The target was a CBS domain-containing protein from Paenibacillus.

Target sequence: MTTTAISTDLKLADLMRPAPIVYDHHTCRQALRLMFEHPESKCLVLCNPVDEPVGLLMSEMFFLKVSGRFGMDTFYKEPAMKLAHKAPLTVDITTAPHTVLAMAMDRHPMQQNDCIIVTDGGKLAGAVYVADLLALQ

Starting nanobody, numbered sequentially along the chain: EVQLVESGGGLVQTGDSLRLSCAASGSIDFSGPLAWFRQAPGKQRELVARVSSGGSTSYADFAKVRFTISRDTAKQTVYLQMSSLRPEDTAVYYCAVLDIDFDYWGQGTQVTVSS

Predicted structure:
């Protein structure tokens, strides 16, 4: 059996996972609660009112910034968008997984493990994790 | 002022087990999302374990298999059961309780694991 042949049959739709959505009116407190209600997700995706992605929050880094008394005093009332990565890697659902991995690894080293946003017709479809792409190789 | 109080920490040896408890000094609803996180000297805080209001859990890689988060809604307490402890688990452990109206961040309890 060749694992390479099996890997090339997979599509992003087979690999992507649901991602919780944060909208313009959501505060950092609301986003933090959403993060805690979705322990299976490594990220939150910020979308405009028509469900087009406009930013990314990686759960661990977001927690680091907003947790504890300091985070409550500094960020809880602020829009979640303020802390979001505004130019996350975003790909169409038809993009081949090996192409997505190449694009992901071409990012800045500090962002190489960030989730990849998947769109269908410009609207959020899900997120793909770099570790899942690496496991196909 | 209502506060979360962690207990059950202490000095233990490699391989030991420990159960951390987290309870409130007053009335707090433990039916929402709960978490344990830790901070070792010179390191950033890190999530250890989370449980959603619906009961779904997630664990950091270092905690999988060895640690279990649980809640007892009747006692309004959250637990972290730790087994097979290692020196690298040495840290201050904190609980967090996200109530609908307010989020509570604990004071911390020291866990020290000797060789």
């Amino acid at each position: 059996m060749t694992t390479t042949a099996i890997s090339t049959d997979l599509k992003l739709a087979d690999l992507m996972r649901p991602a919780p959505i944060v909208y313009d009116h959501h505060t950092c407190r609301q986003a933090l609660r959403l993060m805690f209600e979705h322990p299976e997700s490594k990220c939150l995706v910020l979308c405009n009112p028509v469900d087009e992605p406009v930013g990314l929050l990686m759960s661990e880094m977001f927690f680091l910034k907003v947790s504890g008394r300091f985070g409550m005093d500094t960020f809880y009332k602020e829009p979640a968008m303020k802390l979001a990565h505004k130019a996350p890697l975003t790909v169409d659902i038809t993009t081949a997984p090996h192409t997505v991995l190449a694009m992901a690894m071409d990012r800045h080293p500090m962002q190489q493990n960030d989730c990849i946003i998947v769109t269908d017709g410009g609207k959020l479809a899900g997120a793909v994790y770099v570790a899942d792409l690496l496991a196909l190789q | 002022e209502v506060q979360l109080v962690e207990s059950g920490g202490g000095l233990v040896q490699t391989g030991d087990s420990l159960r951390l408890s987290c309870a409130a000094s007053g009335s707090i609803d433990f039916s929402g999302p709960l978490a344990w996180f830790r901070q070792a000297p010179g390191k950033q805080r890190e999530l250890v374990a989370r449980v959603s209001s619906g009961g779904s859990t997630s664990y950091a890689d270092f905690a999988k298999v060895r640690f279990t988060i649980s809640r007892d809604t009747a006692k309004q307490t959250v637990y972290l059961q730790m087994s097979s402890l290692r020196p690298e688990d040495t840290a201050v452990y904190y609980c967090a309780v996200l109530d609908i109206d307010f989020d509570y961040w604990g004071q911390g309890t020291q866990v020290t694991v000797s060789s």

Every structure and binding effect described here was computed, not measured.

## Step 1: Leu98→Thr + Phe102→Ser

In this variant, predicted binding was far weaker than in the baseline, the starting nanobody. In the binder's CDR3, Leu98 had rested against target Arg33 and Phe36, and Phe102 against target Met72. The variant could not be placed reliably, perhaps because two smaller, polar side chains offered too little hydrophobic surface.

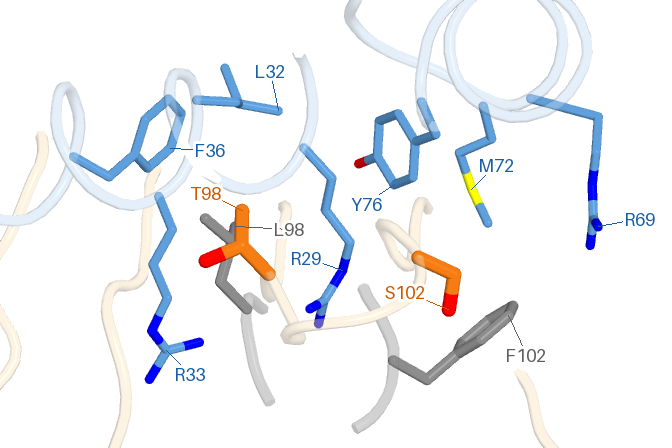
Leu98→Thr + Phe102→Ser overlaid on the baseline pose near target Arg33, Phe36 and Met72, with old side chains gray, new ones orange and target residues blue. Each close-up shows one of several predicted models, with close polar atoms joined by dashes; the text goes by what most predictions agree on, which may be fewer bonds.

## Step 2: Leu34→Pro + Ser52→Asn + Ile100→Thr

Between the baseline and this variant, the better predicted binder was the baseline. The pose changed: binder residue 52 left target Glu37 and Pro39 to graze Phe70, while binder residue 100 traded a backbone hydrogen bond to target Arg29 for contact with Leu83. Binder residue 34 lost its faint contact with target Phe36.

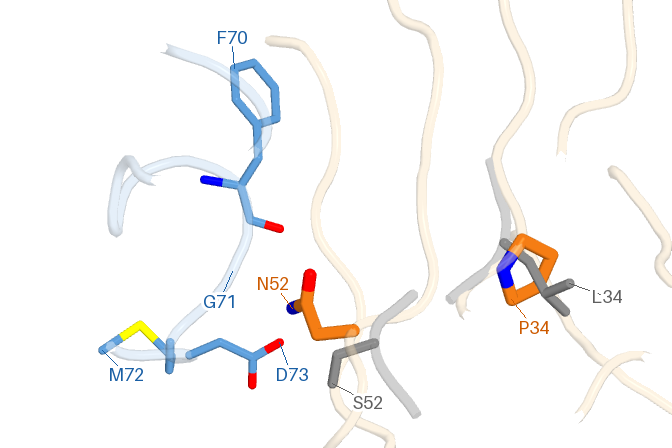
Ser52→Asn and Leu34→Pro near target Phe70 and Met72, with the old binder overlaid on the new pose.

## Step 3: Arg50→Val + Ser58→Phe + Asp103→Leu

This variant was predicted to bind far more weakly than the baseline. Binder Arg50 had hydrogen-bonded to the target backbone at Met35 and Pro39, as had binder Ser58 at Pro39. Binder Asp103 had formed a salt bridge with target Arg29 and a hydrogen bond with Tyr76. The nonpolar replacements could supply none of these bonds, and no dependable pose emerged.

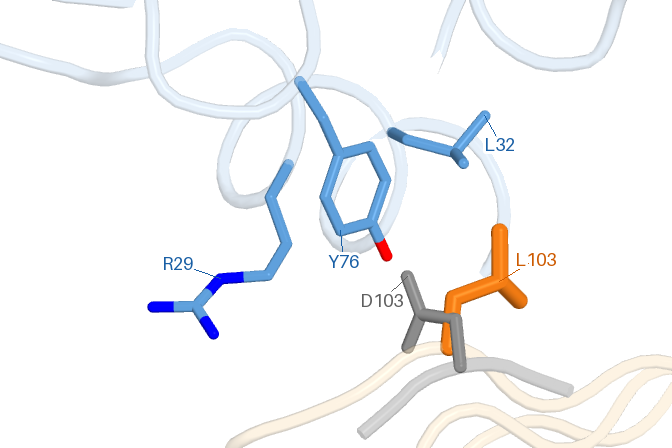
Asp103→Leu beside target Arg29, Leu32 and Tyr76.

## Step 4: Ser52→Tyr

Carrying Ser52→Tyr, the binder formed a much weaker modelled interaction than the baseline. This CDR2 serine had sat against target Glu37 and Pro39. The new pose was uncertain, but an aromatic ring probably needed more room than the site allowed.

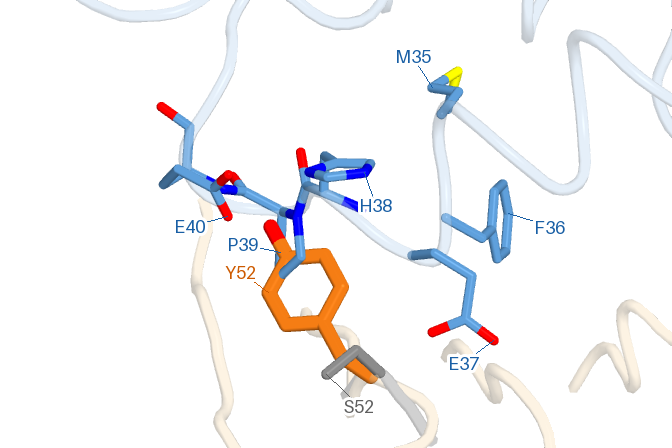
Ser52→Tyr overlaid on the baseline pose near target Glu37 and Pro39.

## Step 5: Thr57→Pro

In the Thr57→Pro variant, predicted binding fell far below the baseline. Binder Thr57 had only brushed target Pro39, so contacts did not explain the loss of a clear pose. Proline, which restricts the backbone and lacks an amide hydrogen, may have distorted CDR2.

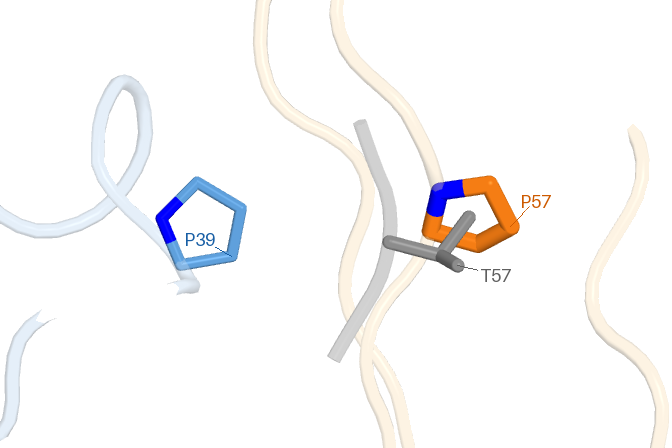
Thr57→Pro overlaid on the baseline pose near target Pro39.

## Step 6: Pro33→His

Of the baseline and the Pro33→His variant, the baseline was by far the better predicted binder. Pro33, in CDR1, had lain against target Phe36 and Glu37. The larger, more polar histidine possibly spoiled that fit, though the variant's placement was too uncertain to tell.

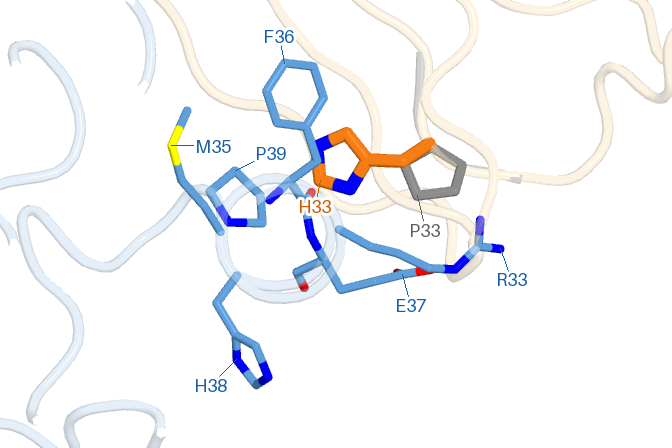
Pro33→His overlaid on the baseline pose near target Phe36 and Glu37.

## Step 7: Ala35→Leu + Ser52→Lys + Thr57→Gln

This combination was computed to bind much more weakly than the baseline. Binder Ala35 had touched target Phe36, and binder Ser52 and Thr57 had lain near target Pro39. All three side chains grew, making crowding plausible, but no trustworthy pose was available to confirm it.

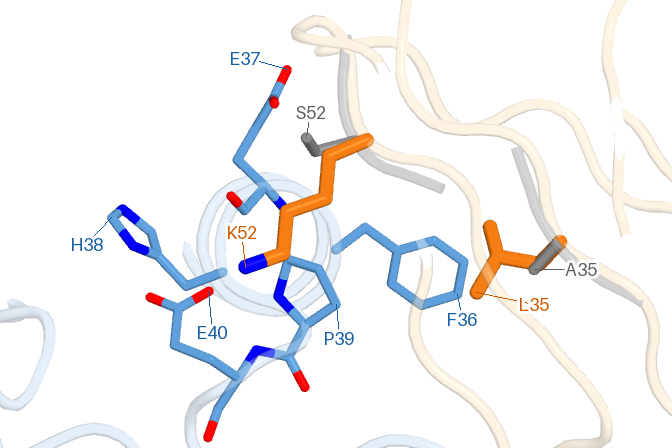
Ser52→Lys and Ala35→Leu overlaid on the baseline pose near target Phe36, Glu37 and Pro39.

## Step 8: Ser52→Ala

With Ser52→Ala, the binder formed a stronger predicted interaction than the baseline. Alanine kept the contacts with target Glu37 and Pro39, and its small, nonpolar methyl group probably suited the proline ring. Binder Pro33 also reached target Arg33, while binder Ser56 eased away from target Pro39. This variant became the baseline.

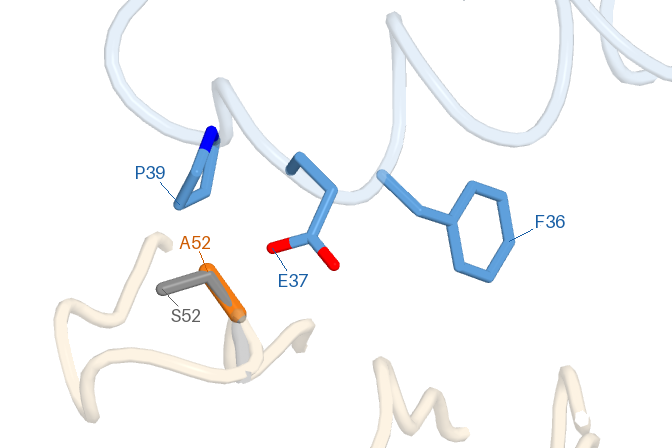
Ser52→Ala beside target Phe36, Glu37 and Pro39.

## Step 9: Ser56→Ile

In the Ser56→Ile variant, modelled binding was far weaker than in the new baseline. The CDR2 serine had grazed target Pro39, whereas isoleucine found no lasting contact. The pose shifted, costing binder Pro33 its contact with target Arg33, binder Arg50 its contact with target Phe36, and binder Leu98 its backbone hydrogen bond to target Arg33.

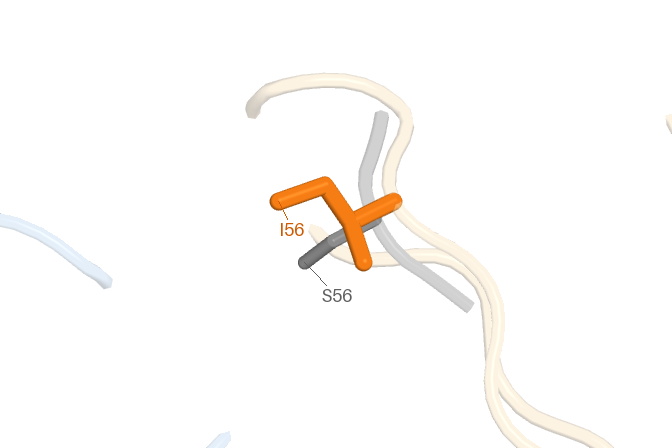
Ser56→Ile, with the old binder overlaid on the new pose and no target residue close enough to draw.

## Step 10: Ile100→Glu

Between the baseline and the Ile100→Glu variant, the predictions favored the baseline. Both residues hydrogen-bonded to target Arg29 through their backbone, and the added charge gained no salt bridge. Binder Pro33 lost contact with target Arg33, but little else explained the decline.

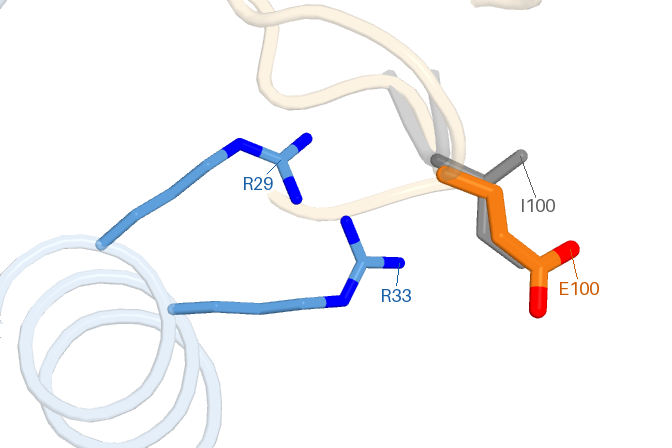
Ile100→Glu beside target Arg29 and Arg33.

## Step 11: Ser58→Lys + Asp99→Gly + Asp103→Glu

This variant was predicted to bind far more weakly than the baseline, and its pose was unresolved. Binder Asp99 had made backbone hydrogen bonds to target Arg29 and Arg33, which a flexible glycine may have loosened. The longer Glu103 and Lys58 could also have disrupted the binder's bonds to target Arg29, Tyr76 and Pro39.

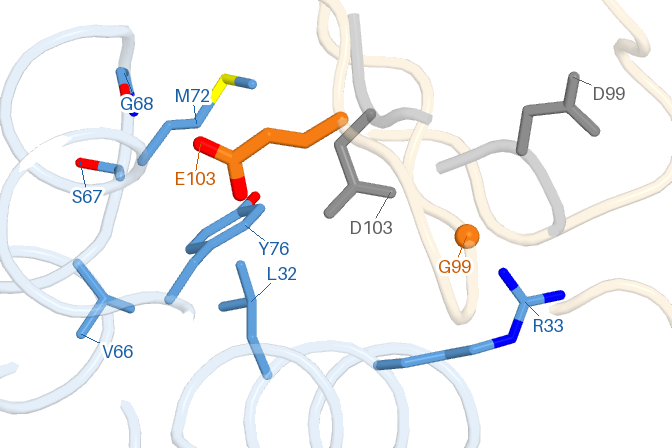
Asp103→Glu and Asp99→Gly overlaid on the baseline pose near target Arg33 and Tyr76.

## Step 12: Gly54→Ser + Ser56→Ile

Carrying both changes, the binder formed a stronger modelled interaction than the baseline and replaced it. Binder Ile56 now settled against target Pro39, a hydrophobic pairing. Framework Arg45 gained a hydrogen bond to the backbone of target Ser67, while binder Pro33 parted from target Arg33.

Ser56→Ile alone had fared badly, so Ser54 made the difference in this pairing. Like glycine, it only skimmed target Glu37, suggesting that it helped indirectly by shaping CDR2.

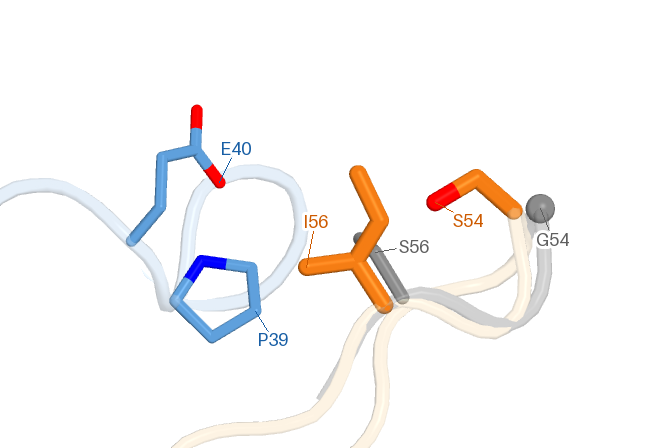
Ser56→Ile and Gly54→Ser beside target Pro39 and Glu40.

## Step 13: Leu34→Ser + Ser58→Gly + Ile100→Glu

In this variant, predicted binding was stronger than in the baseline, and all three changes were kept. Binder Ser34, Gly58 and Glu100 made only glancing contacts with target Phe36, Pro39 and Arg33, respectively, and the hydrogen bonds from positions 58 and 100 disappeared.

Elsewhere, framework Phe37 gained contact with target Phe36 and Ser67, binder Arg50 switched from target Phe36 to Phe63, and binder Arg45 lost its hydrogen bonds to target Ser67. The repacking may have outweighed the lost bonds. No single change could be credited, and Ile100→Glu alone had been unfavorable.

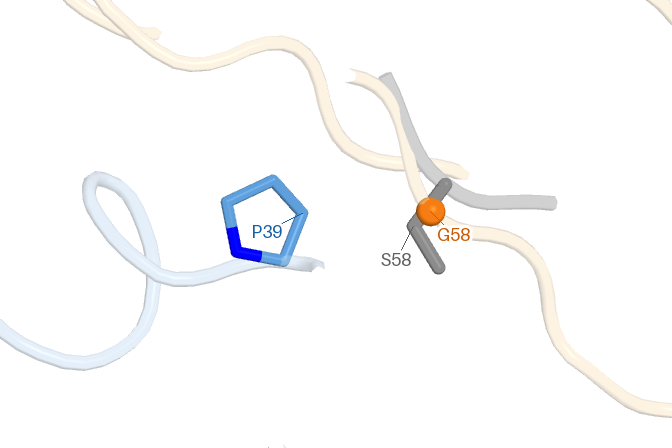
Ser58→Gly beside target Pro39.

## Step 14: Ala35→Met

Of the baseline and the Ala35→Met variant, the better predicted binder was the baseline. Methionine reached target Phe63 as well as Phe36, and some earlier contacts returned. However, binder Phe37 lost target Phe36 and Ser67, and binder Arg50 lost target Phe63. The longer side chain apparently competed with its neighbors for this aromatic patch.

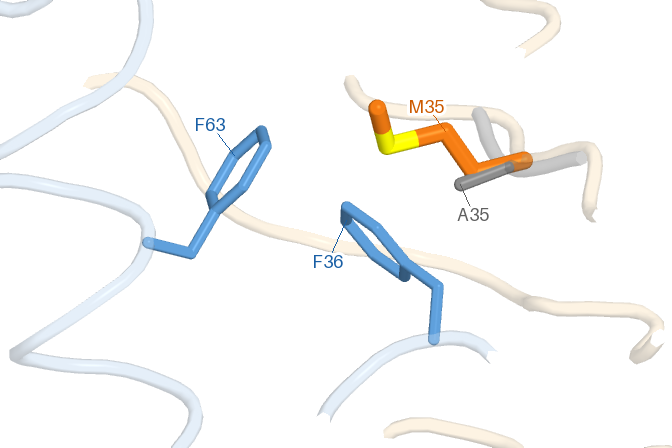
Ala35→Met beside target Phe36 and Phe63.

## Step 15: Ala52→Leu + Ser54→Gly

This variant was computed to bind far more weakly than the baseline and gave no credible pose. Leucine may have crowded target Glu37 and Pro39, where binder Ala52 had fitted. The reversion also restored the binder's unfavorable pairing of Gly54 with Ile56, so either change could have been responsible.

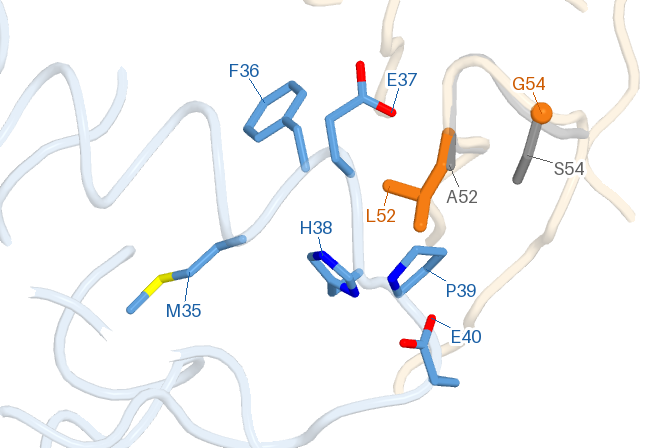
Ala52→Leu + Ser54→Gly overlaid on the baseline pose near target Glu37 and Pro39.

## Step 16: Pro33→Asn + Arg50→Leu

With these changes, the binder's predicted interaction was much weaker than the baseline's, and its placement was unreliable. Binder Arg50 had hydrogen-bonded to the target backbone at Met35 and Ser41, which a leucine side chain could not do. Asparagine may also have fitted target Phe36 and Glu37 less well than proline.

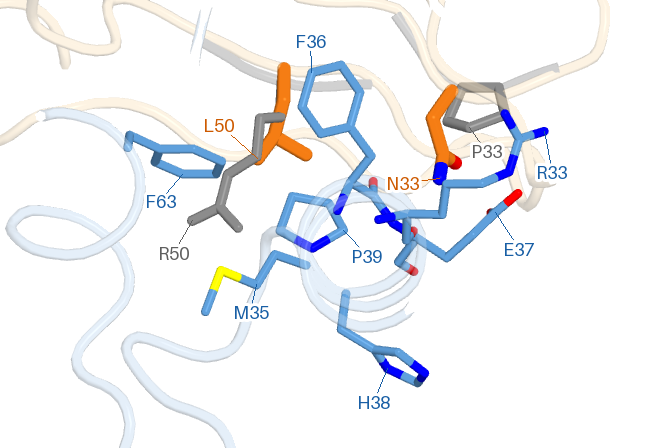
Arg50→Leu + Pro33→Asn overlaid on the baseline pose near target Met35, Phe36, Pro39 and Phe63.

## What the predictions favored

The best design came from step 13 and was predicted to bind far better than the start, with a confidently modelled interface. It carried Leu34→Ser + Ser52→Ala + Gly54→Ser + Ser56→Ile + Ser58→Gly + Ile100→Glu.

Final sequence: EVQLVESGGGLVQTGDSLRLSCAASGSIDFSGPSAWFRQAPGKQRELVARVASSGITGYADFAKVRFTISRDTAKQTVYLQMSSLRPEDTAVYYCAVLDEDFDYWGQGTQVTVSS

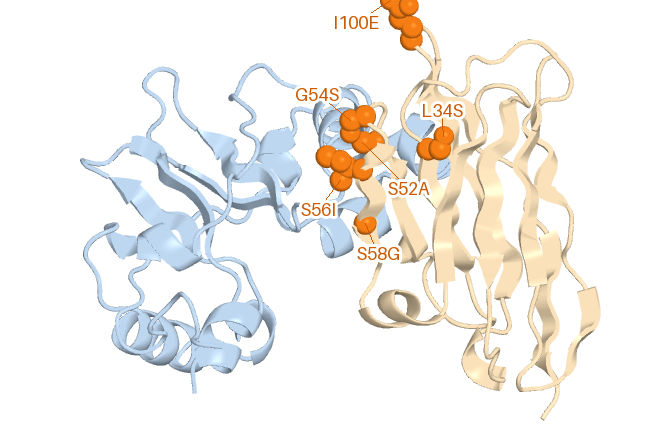
The final complex, with the target pale blue, the binder pale orange and side chains that differ from the start as orange spheres.

The predictions favored hydrophobic cover for target Phe36, Phe63 and Met72, supplied by the binder's compact Pro33 and Ala35 and its larger Phe37, Leu47, Leu98, Phe102 and Trp105. Polar anchors completed the interface: binder Arg50 bonded to the target backbone, binder Ser53 to target Glu37, and the binder's acidic Asp103 to target Arg29, Arg33 and Tyr76. Beside target Pro39, the preferred binder had a small alanine at 52, and isoleucine at 56 only when accompanied by Ser54.

The predictions argued against bulk at binder positions 35 and 52, histidine at 33 and proline at 57. They also favored keeping binder Arg50, Leu98, Asp99, Phe102 and Asp103, although these were only ever replaced alongside other changes.